Client: The target is a thioesterase from Burkholderiaceae, possibly one domain of a longer protein. Its sequence: MSREPYSKTIVTRWADIDCNQHMRNSAYSDWATYVRSEWLNEAGFDVRTMVAANLAPVLFEERTRFLKEILLGEHVAIDLQLAGVNHDGSRFHMRQTFRRGDTPCAIYEIKGAWFDIALRRIVAPPPGLLEASDKLERTDDFAHLVSSRE
Client: The binder is a 94-residue minibinder, and the starting design reads: GKKLTREEREEKLKEMREQFKQFMKMQEKLQENAPDIAKQYIMEENGIEEVSEEDEEEVENLARYIYDNFSRQMNVWMDHYMEKAEEILFERSQ

Structure prediction before any mutation:
């Protein structure tokens, strides 16, 4: 199985910057969400497709670790790596590192699941989406997620 | 790119309005489901078969987070669609 890096480069804008001339805290979440949405689009699961399938990604936790300041007008690469997945892919941990060149500036992490709105349940993602997820690079500390009930 | 006819622009805008309506329906359904989603997650994370009265505050807090975060996700996704709708409207005015 061959895994590939996934990344998008953004350029910071005035809306991303706080009065201290640094990227504001909420901008990290917004750009990370944008990158994940672009990954979904490229995997064939744009918002329209997901709505038609009653499929929603639900996040339970997000964390941002700030390492270095990001300034207005900087080019920032934001990747997407799989940090964990359970047996059917219904639950996932993902990590997205914000980099200026080779320098990590922030590490954004989420815990989430795929939810079927009609069934009102956490569900395995469709096979095409599971395949796309399997192709993502994994973090060095990747772990298979287990519940206490398994 | 290419300039759309009046009929083509109106059909595209109609499709985008319908898409927006469906996004709003999904957000409403998620709001209704957020407590159930939170409960399912907490039960699995803690290895329990039911949520106790002591866990109800944790469930409620997580449910609120789930809904607020999903609303924020939808706003990021919808910005792209709204930018596209504005482009169509500007082309119409020319």
């Amino acid at each position: 199985m061959s895994r590939e890096p996934y990344s998008k480069t953004i350029v910071t804008r005035w809306a991303d910057i706080d009065c201290n001339q640094h990227m504001r805290n909420s901008a990290y979440s917004d750009w990370a969400t944008y990158v994940r949405s672009e990954w979904l689009n490229e995997a064939g699961f744009d918002v329209r497709t997901m709505v038609a399938a009653n499929l929603a990604p639900v996040l339970f936790e997000e964390r941002t670790r700030f390492l270095k300041e990001i300034l207005l007008g900087e080019h920032v690469a934001i990747d997407l790596q799989l940090a964990g997945v359970n047996h059917d892919g219904s639950r996932f941990h993902m990590r997205q590192t914000f980099r200026r060149g080779d320098t990590p500036c922030a590490i954004y992490e989420i815990k989430g699941a795929w939810f079927d709105i009609a069934l009102r349940r956490i569900v395995a993602p469709p096979p095409g989406l599971l395949e796309a997820s399997d192709k993502l690079e994994r973090t060095d500390d990747f772990a298979h997620l287990v519940s206490s009930r398994e | 790119g290419k300039k759309l006819t009046r009929e083509e622009r109106e059909e595209k805008l109609k499709e985008m309005r319908e898409q927006f309506k469906q996004f709003m329906k999904m957000q409403e359904k998620l709001q209704e489901n957020a407590p159930d989603i939170a409960k399912q997650y907490i039960m699995e994370e803690n290895g329990i078969e039911e949520v106790s009265e002591e866990d109800e505050e944790e469930v409620e807090n997580l449910a609120r987070y789930i809904y607020d975060n999903f609303s924020r996700q939808m706003n990021v996704w919808m910005d792209h669609y709204m930018e596209k709708a504005e482009e169509i409207l500007f082309e119409r005015s020319q």

Client: What does the site look like, and how does the starting design meet it?

Consultant: The site mixes greasy and charged ground. Target helices offer Asp30, Thr33, Tyr34, Ser37, Val47, Arg48 and Val51; strands offer Val58, Phe60, Glu62, Arg91, Phe115, Arg120 and Ile122; loops add Asn54, Ile117 and the stretch from Ser147 to Arg149. The binder lays two helices across this. Its helix 1 runs from near Arg48, past Ile117, Phe115 and Arg120, to Arg91. Its helix 2 covers Phe60 and Glu62, then reaches the target helices around Thr33 and Ser37.

Client: How far can the answers be trusted?

Consultant: They are computed throughout: the structures are models, and whether a mutation helps, hurts or leaves binding alone is a computational judgement, not a laboratory measurement.

Client: Round 1 pairs p.Lys29Arg with p.Ile37Ala, both in helix 1. Would that variant be preferred over the running best, here the starting design, for engaging the target?

Consultant: Yes, it is predicted to bind better, so both mutations carry forward. Lys29 lies against the target's Ile117; Arg29 does too, and adds a hydrogen bond to Asn54. Ile37 touches Val58, Phe60 and Phe115, while Ala37 keeps only Phe115. Nearby, the binder's Glu15 gains a salt bridge with the target's Arg48. Arginine's extra hydrogen-bonding capacity may help, but the round cannot separate the two mutations.

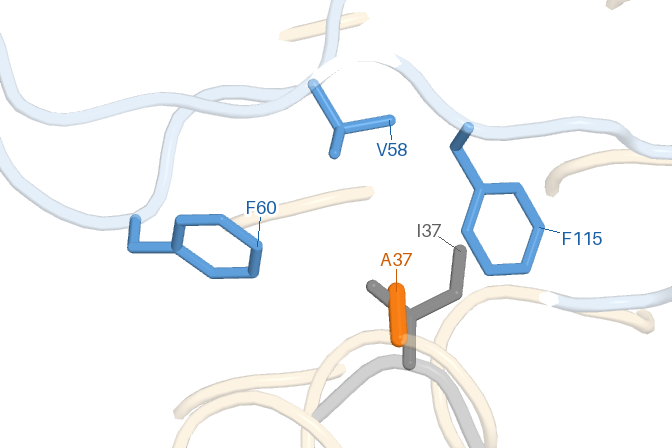
Close-up of p.Ile37Ala with the target's Val58, Phe60 and Phe115; the old side chain is gray, the new one orange and the target's residues blue. Each close-up shows one of several predicted models, with close polar atoms joined by dashes; a bond that most other predictions lack is treated as absent in the text.

Client: Round 2 is p.Ala37Val in helix 1 with p.Arg72Thr in helix 2. If both are made, is the result a stronger or weaker binder?

Consultant: Weaker, and by a large predicted margin; the running best stays. Val37 actually touches more of the target than Ala37 does: Val58, Phe60 and Ile122 as well as Phe115. Arg72, however, holds a salt bridge with the target's Glu62, and Thr72 makes only a faint contact with Asp30. Losing a positive charge beside acidic residues is a plausible cause, though the valine is not cleared of blame.

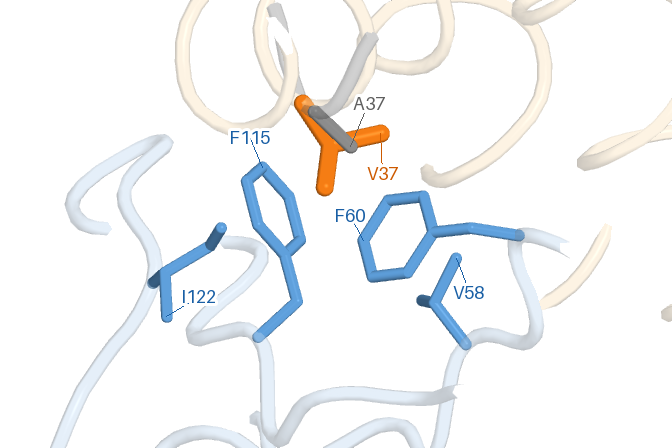
Close-up of p.Ala37Val with the target's Val58, Phe60, Phe115 and Ile122.

Client: Round 3 brings p.Gln40His in helix 1 and p.Val76Leu in helix 2. Plainly, is this bad news for binding?

Consultant: Yes, predicted binding suffers badly, and neither mutation is kept. The side chain of Gln40 hydrogen-bonds to the backbone of the target's Ile122 and rests on Arg121 and Ile122; His40 retains only the contact with Ile122. Leu76 still meets Thr33 and Tyr34 but gives up Asp30. The lost hydrogen bond may matter, yet these modest changes don't fully explain so large a drop.

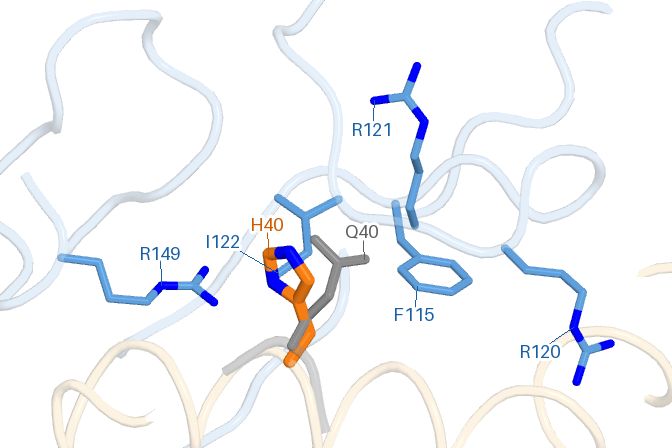
Close-up of p.Gln40His with the target's Phe115, Arg120, Arg121, Ile122 and Arg149.

Client: Round 4 tries p.Arg29Trp in helix 1 and p.Leu62Asn in helix 2. Does this pair likely compromise the binder's hold on the target?

Consultant: Yes, the hold is expected to be much weaker, so the running best stands. Trp29 stays against the target's Ile117 but loses the hydrogen bond to Asn54. Leu62 sits on the target's Phe60, and Asn62 finds no lasting partner there. New hydrogen bonds to Ser147 and Ser148 from the end of helix 1 don't rescue the design. A polar asparagine is probably a poor match for a greasy phenylalanine, although the tryptophan may share the blame.

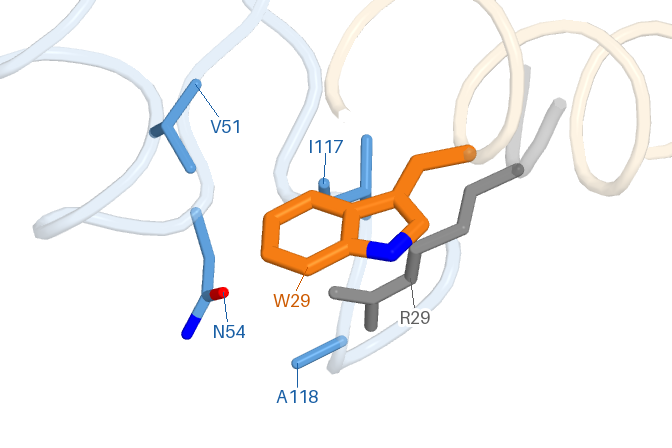
Close-up of p.Arg29Trp with the target's Val51, Asn54, Ile117 and Ala118.

Client: Round 5 combines p.Gln40Trp in helix 1 and p.Phe70Val in helix 2. Claim: this variant and the running best bind the target about equally. True or false?

Consultant: True, as far as the predictions can tell, and the running best is unchanged. Trp40 still covers the target's Arg121 and Ile122 but lacks glutamine's hydrogen bond to the backbone of Ile122. Phe70 touches Ala56; Val70 is too short to keep a steady contact. Tryptophan's broad surface may make up for the missing hydrogen bond.

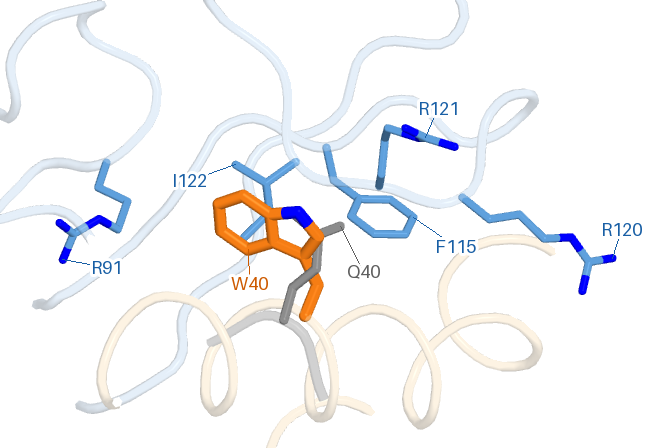
Close-up of p.Gln40Trp with the target's Arg91, Phe115, Arg120, Arg121 and Ile122.

Client: Round 6 has two helix 1 mutations, p.Asn33Ser and p.Glu44Asp. Does the variant bind the target less well than the running best?

Consultant: No, about as well by prediction, so nothing carries forward. Asn33 hydrogen-bonds to Arg120 and to the backbone of Ile117 in the target; Ser33 drops both but still lies against Phe115 and Arg120. Glu44 forms a salt bridge with Arg91, whereas Asp44 pairs with Arg149 instead and keeps the backbone hydrogen bond with Ser148. Keeping a negative charge among arginines likely softens the second change.

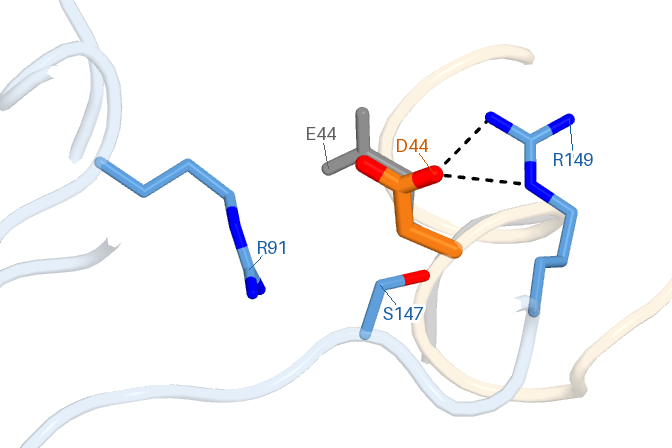
Close-up of p.Glu44Asp with the target's Arg91, Ser147 and Arg149.

Client: Round 7 takes p.Glu15Gln in helix 1 and p.Phe70Tyr in helix 2. Is this variant preferred over the running best for engaging the target?

Consultant: Neither is predicted to bind better, and the running best holds its place. Glu15 has a salt bridge with the target's Arg48; Gln15, with no charge, has no steady contact at all. Tyr70 stays on Ala56, as Phe70 does, presumably because the aromatic ring is preserved. The Glu15 salt bridge looks dispensable in this pairing.

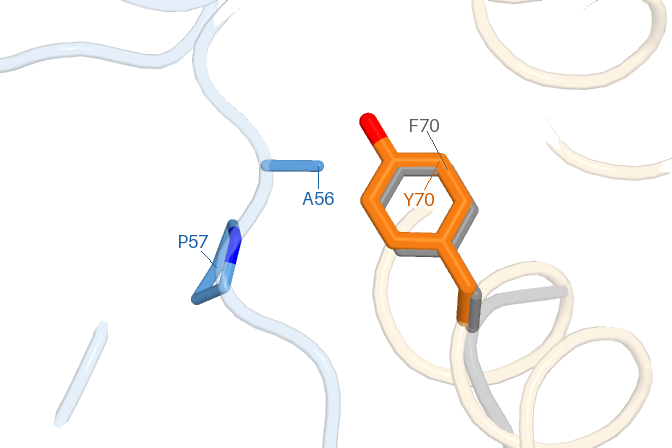
Close-up of p.Phe70Tyr with the target's Ala56 and Pro57.

Client: Round 8 tests p.Arg29Tyr and p.Tyr41Ala, both in helix 1. Stronger or weaker binder?

Consultant: Weaker, the predictions say, so the running best remains. Tyr29 keeps the target's Ile117 but loses the hydrogen bond to Asn54. Ala41 still touches Phe60, where Tyr41 sits before the change. Alanine offers far less surface than tyrosine, which may loosen the fit there, but the two mutations arrive together and the fault can't be assigned.

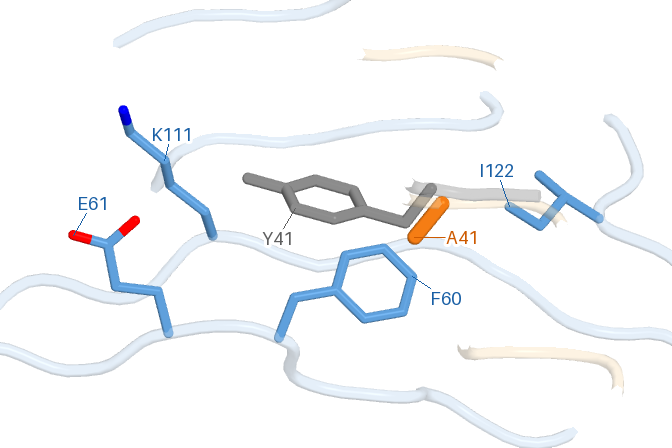
Close-up of p.Tyr41Ala with the target's Phe60, Glu61, Lys111 and Ile122.

Client: Round 9 joins p.Glu44Arg in helix 1 to p.Ile66Trp in helix 2. Is it bad news for binding?

Consultant: Yes, binding is predicted to suffer severely, and both mutations are dropped. The model no longer settles on a dependable arrangement, so there are no new contacts worth reading. Before the change, Glu44 pairs with the target's Arg91, and Ile66 nestles against Val58 and Phe60. Arg44 would set positive against positive, a likely problem; the much bulkier Trp66 may be another.

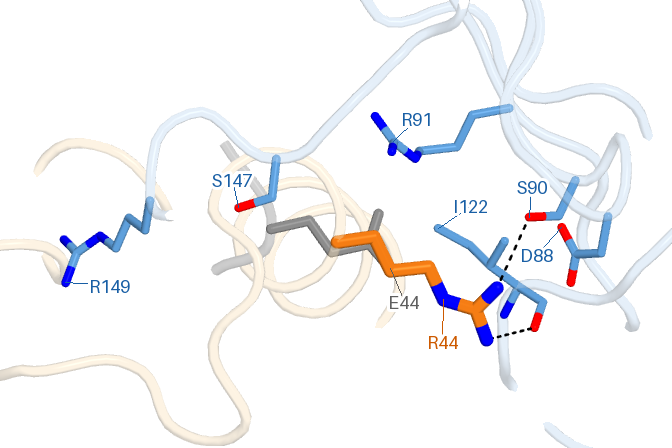
Close-up of p.Glu44Arg with the target's Asp88, Ser90, Arg91, Ile122, Ser147 and Arg149.

Client: Round 10 trims two side chains: p.Phe23Val in helix 1 and p.Ile66Val in helix 2. Does that likely compromise the hold on the target?

Consultant: Unlikely; the hold is expected to stay about the same, and the running best is retained. Phe23 rests on the target's Val47, a contact Val23 nearly loses. Val66 keeps both Val58 and Phe60, as one might expect from a side chain that is only slightly smaller and just as greasy.

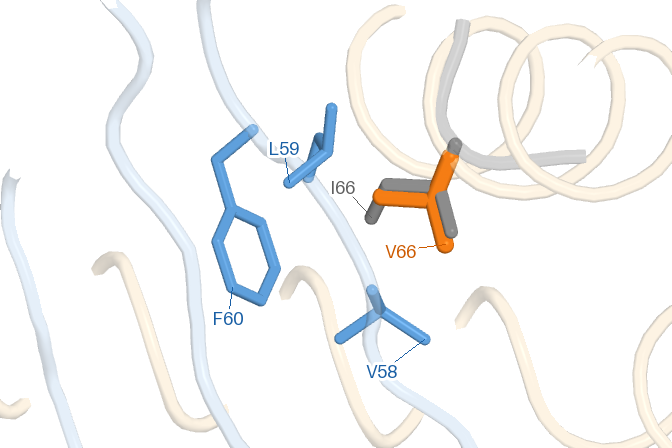
Close-up of p.Ile66Val with the target's Val58, Leu59 and Phe60.

Client: Round 11 is p.Glu44Gln in helix 1 with p.Leu62Ile in helix 2. Claim: the variant and the running best bind the target about equally. True or false?

Consultant: False; the variant is predicted to bind worse, and the running best stays. Gln44 still hydrogen-bonds to the target's Arg91, but the salt bridge is gone, as is the backbone hydrogen bond with Ser148. Ile62 remains on Phe60. The missing negative charge is the likelier culprit, though a change in side-chain shape at position 62 can't be excluded.

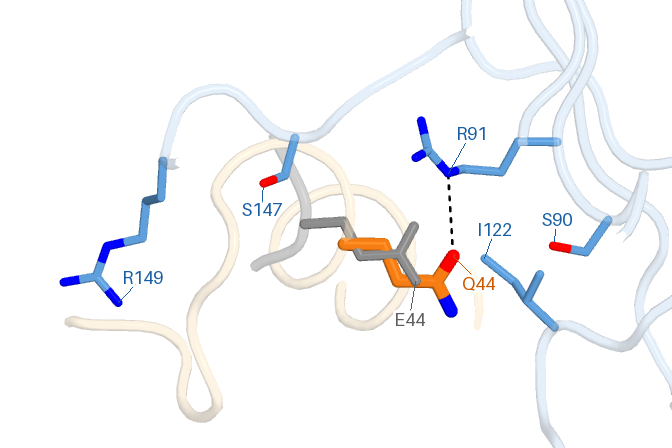
Close-up of p.Glu44Gln with the target's Ser90, Arg91, Ile122, Ser147 and Arg149.

Client: Round 12 puts two phenylalanines into helix 2: p.Tyr65Phe and p.Trp77Phe. Does the variant bind less well than the running best?

Consultant: No, about as well, according to the predictions; neither mutation carries forward. Tyr65 hydrogen-bonds to the target's Glu62 and lies against Phe60. Phe65 loses that hydrogen bond but spreads over Leu59, Phe60, Glu61 and Glu62. Trp77 covers Ser37, Val47 and Pro57; Phe77 trades Pro57 for Thr33, Leu40 and Met50. Both positions stay aromatic, which may be why little changes.

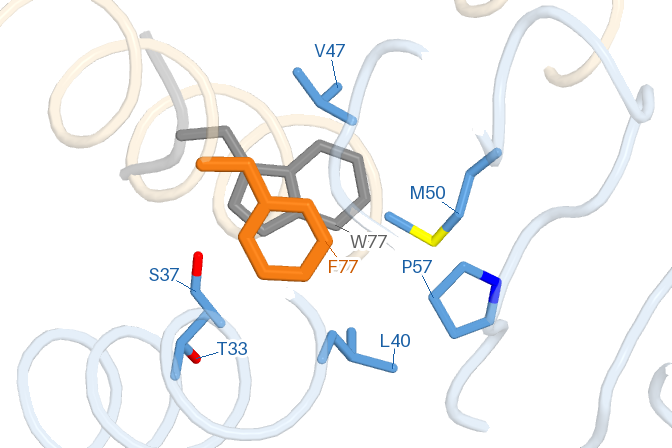
Close-up of p.Trp77Phe with the target's Thr33, Ser37, Leu40, Val47, Met50 and Pro57.

Client: Round 13 makes p.Leu30Ile and p.Tyr41Phe in helix 1. Is the variant preferred over the running best?

Consultant: No preference either way: the two are predicted to bind alike, and the running best continues. Leu30 sits on the target's Val58 and Phe115, while Ile30 shifts to Ala56 and Ile117. Phe41 keeps Tyr41's contact with Phe60. Greasy replaces greasy and aromatic replaces aromatic, a fair reason for the small effect.

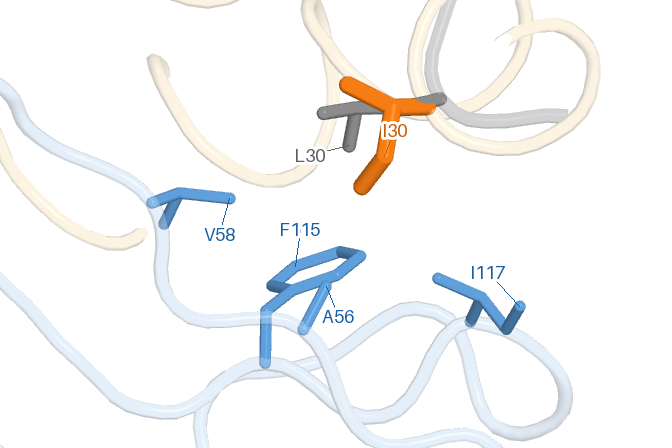
Close-up of p.Leu30Ile with the target's Ala56, Val58, Phe115 and Ile117.

Client: Round 14 combines p.Glu44Thr in helix 1 with p.Leu62Glu in helix 2. Stronger or weaker?

Consultant: Far weaker by prediction, so the running best is untouched. Again the model finds no arrangement it can stand behind, and the new contacts can't be described. What is at stake is Glu44's salt bridge with the target's Arg91 and Leu62's greasy contact with Phe60. Thr44 has no charge to offer the arginine, and Glu62 brings one to a greasy patch; either or both could explain the collapse.

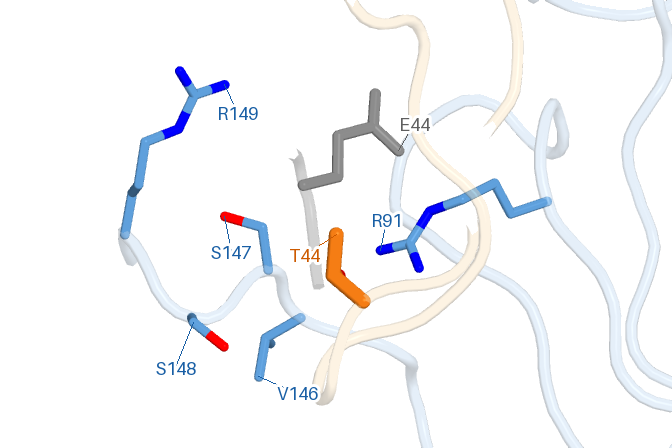
Close-up of p.Glu44Thr, laid onto the earlier design's pose, with the target's Arg91, Val146, Ser147, Ser148 and Arg149.

Client: Round 15 has two conservative swaps in helix 1, p.Arg29Lys and p.Glu32Asp. Bad news for binding?

Consultant: No, it's neutral news: predicted binding hardly moves, and the running best is kept. Lys29 stays on the target's Ile117 without the hydrogen bond to Asn54. Asp32 keeps the hydrogen bond that the binder's backbone makes to Arg120. Both charges are preserved, which probably limits the effect. It also suggests that the Asn54 hydrogen bond is not decisive by itself.

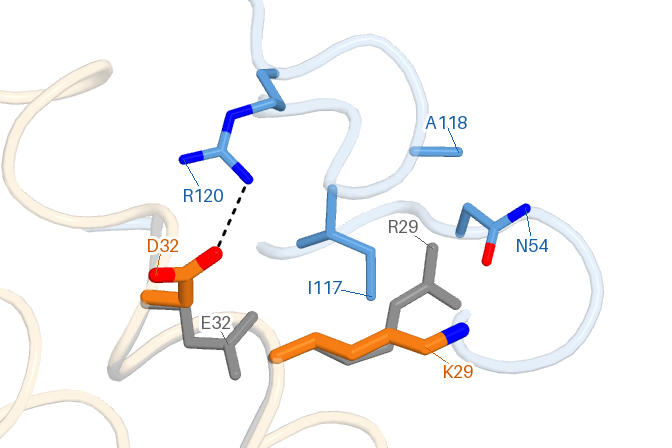
Close-up of p.Arg29Lys and p.Glu32Asp with the target's Asn54, Ile117, Ala118 and Arg120.

Client: Round 16 brings p.Met26Val and p.Asn33Tyr, both in helix 1. Does this likely compromise the binder's hold?

Consultant: Yes, the hold is predicted to weaken, and the running best stays. Val26 keeps the target's Val51 and Ile117, as Met26 does. Tyr33 meets Ile117 and Arg120 but gives up Phe115 and both of asparagine's hydrogen bonds, and neighbouring contacts with Arg120 from Glu32 and Asp36 vanish too. Tyrosine may simply be too large here, although the valine is not ruled out.

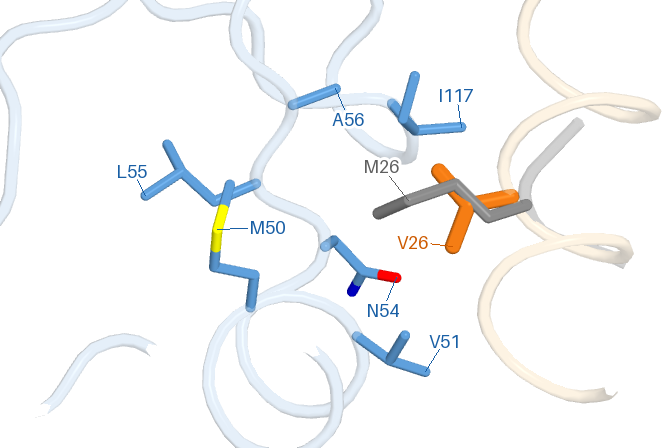
Close-up of p.Met26Val with the target's Met50, Val51, Asn54, Leu55, Ala56 and Ile117.

Client: Round 17 returns to the same two positions with p.Met26His and p.Asn33Ala. Claim: the variant and the running best bind the target about equally. True or false?

Consultant: False; the variant is predicted to bind better, and both mutations join the running best. His26 keeps the target's Val51 and Ile117, adds Asn54, and its side chain hydrogen-bonds to the backbone of Leu55. Ala33 still touches Phe115 and Arg120 despite losing asparagine's hydrogen bonds. Phe23 also gains Arg48 and Val51. Histidine's new polar contact is a reasonable explanation, but the alanine may contribute.

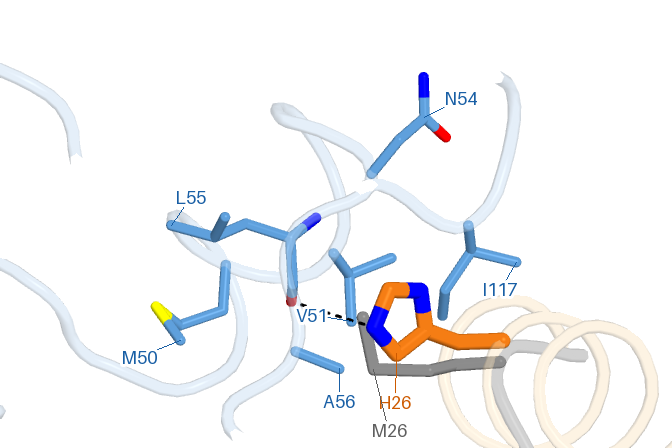
Close-up of p.Met26His with the target's Met50, Val51, Asn54, Leu55, Ala56 and Ile117.

Client: Round 18 sets p.Tyr65Phe beside p.His80Leu, both in helix 2. Does the variant bind less well than the running best?

Consultant: No, it is predicted to bind better, and both mutations are adopted. Phe65 gives up the hydrogen bond to the target's Glu62 but covers Leu59, Phe60, Glu61 and Glu62. His80 hydrogen-bonds to Glu38 and Asn41; Leu80 instead lies against Tyr34, Ser37 and Glu38. Arg72 now forms a salt bridge with Asp30. Since Phe65 is roughly neutral alongside Phe77 in round 12, Leu80's greasy contact may be the helpful part, but no round tests it alone.

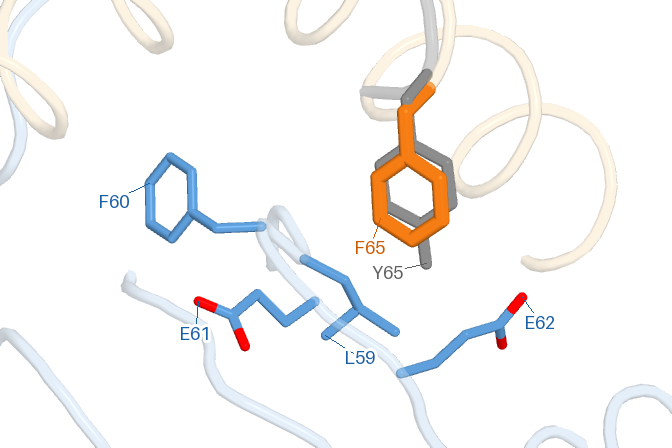
Close-up of p.Tyr65Phe with the target's Leu59, Phe60, Glu61 and Glu62.

Client: Which design comes out on top overall?

Consultant: The running best after round 18. It carries Arg29, Ala37, His26, Ala33, Phe65 and Leu80, and it is predicted to bind far better than the starting design, with a confidently modelled interface. Its sequence: GKKLTREEREEKLKEMREQFKQFMKHQERLQEAAPDAAKQYIMEENGIEEVSEEDEEEVENLARFIYDNFSRQMNVWMDLYMEKAEEILFERSQ

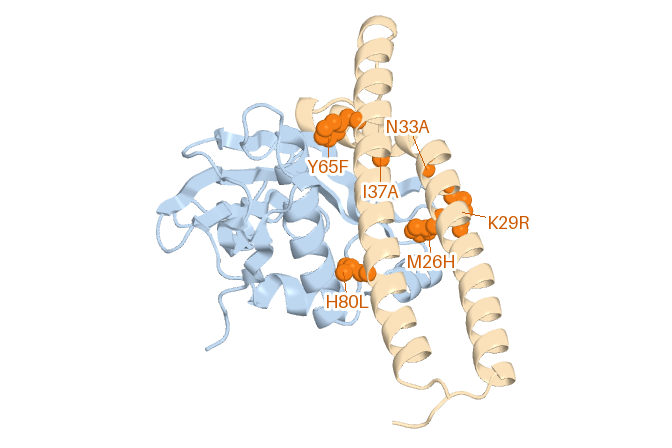
The whole final complex, with the target pale blue, the binder pale orange and the side chains that differ from the start shown as orange spheres.

Client: So what does this target want from a binder?

Consultant: The predictions favor a greasy core with well-placed charges around it. In helix 2, position 62 wants leucine against the target's Phe60: asparagine and glutamate both appear in heavy losses, and even isoleucine sits in a losing pair. Position 66 accepts isoleucine or valine, while tryptophan appears only in a collapse. Position 65 takes tyrosine or phenylalanine, and leucine at 80 belongs to a winning pair.

In helix 1, position 44 wants a negative charge near Arg91. Aspartate is tolerated; glutamine, threonine and arginine all sit in losing pairs. Position 29 suits a positive charge, arginine or lysine, whereas its aromatic replacements come only with losses. Position 41 does well with an aromatic ring. Position 33 favors something small, with alanine in a winning pair, serine neutral and tyrosine in a losing one. Histidine at 26 looks attractive for its reach to Leu55.

Client: And what should a designer avoid?

Consultant: Avoid polar or charged side chains against Phe60, positive charge facing Arg91, and bulk at position 33. Be wary of removing Arg72, which has acidic partners in Glu62 and Asp30, though its only replacement is tested together with Val37. That same round warns against counting contacts: Val37 touches more of the target than Ala37, yet the pair fares far worse. Finally, nearly every round changes two residues at once, so these are leanings to test one mutation at a time, and real binding remains unknown.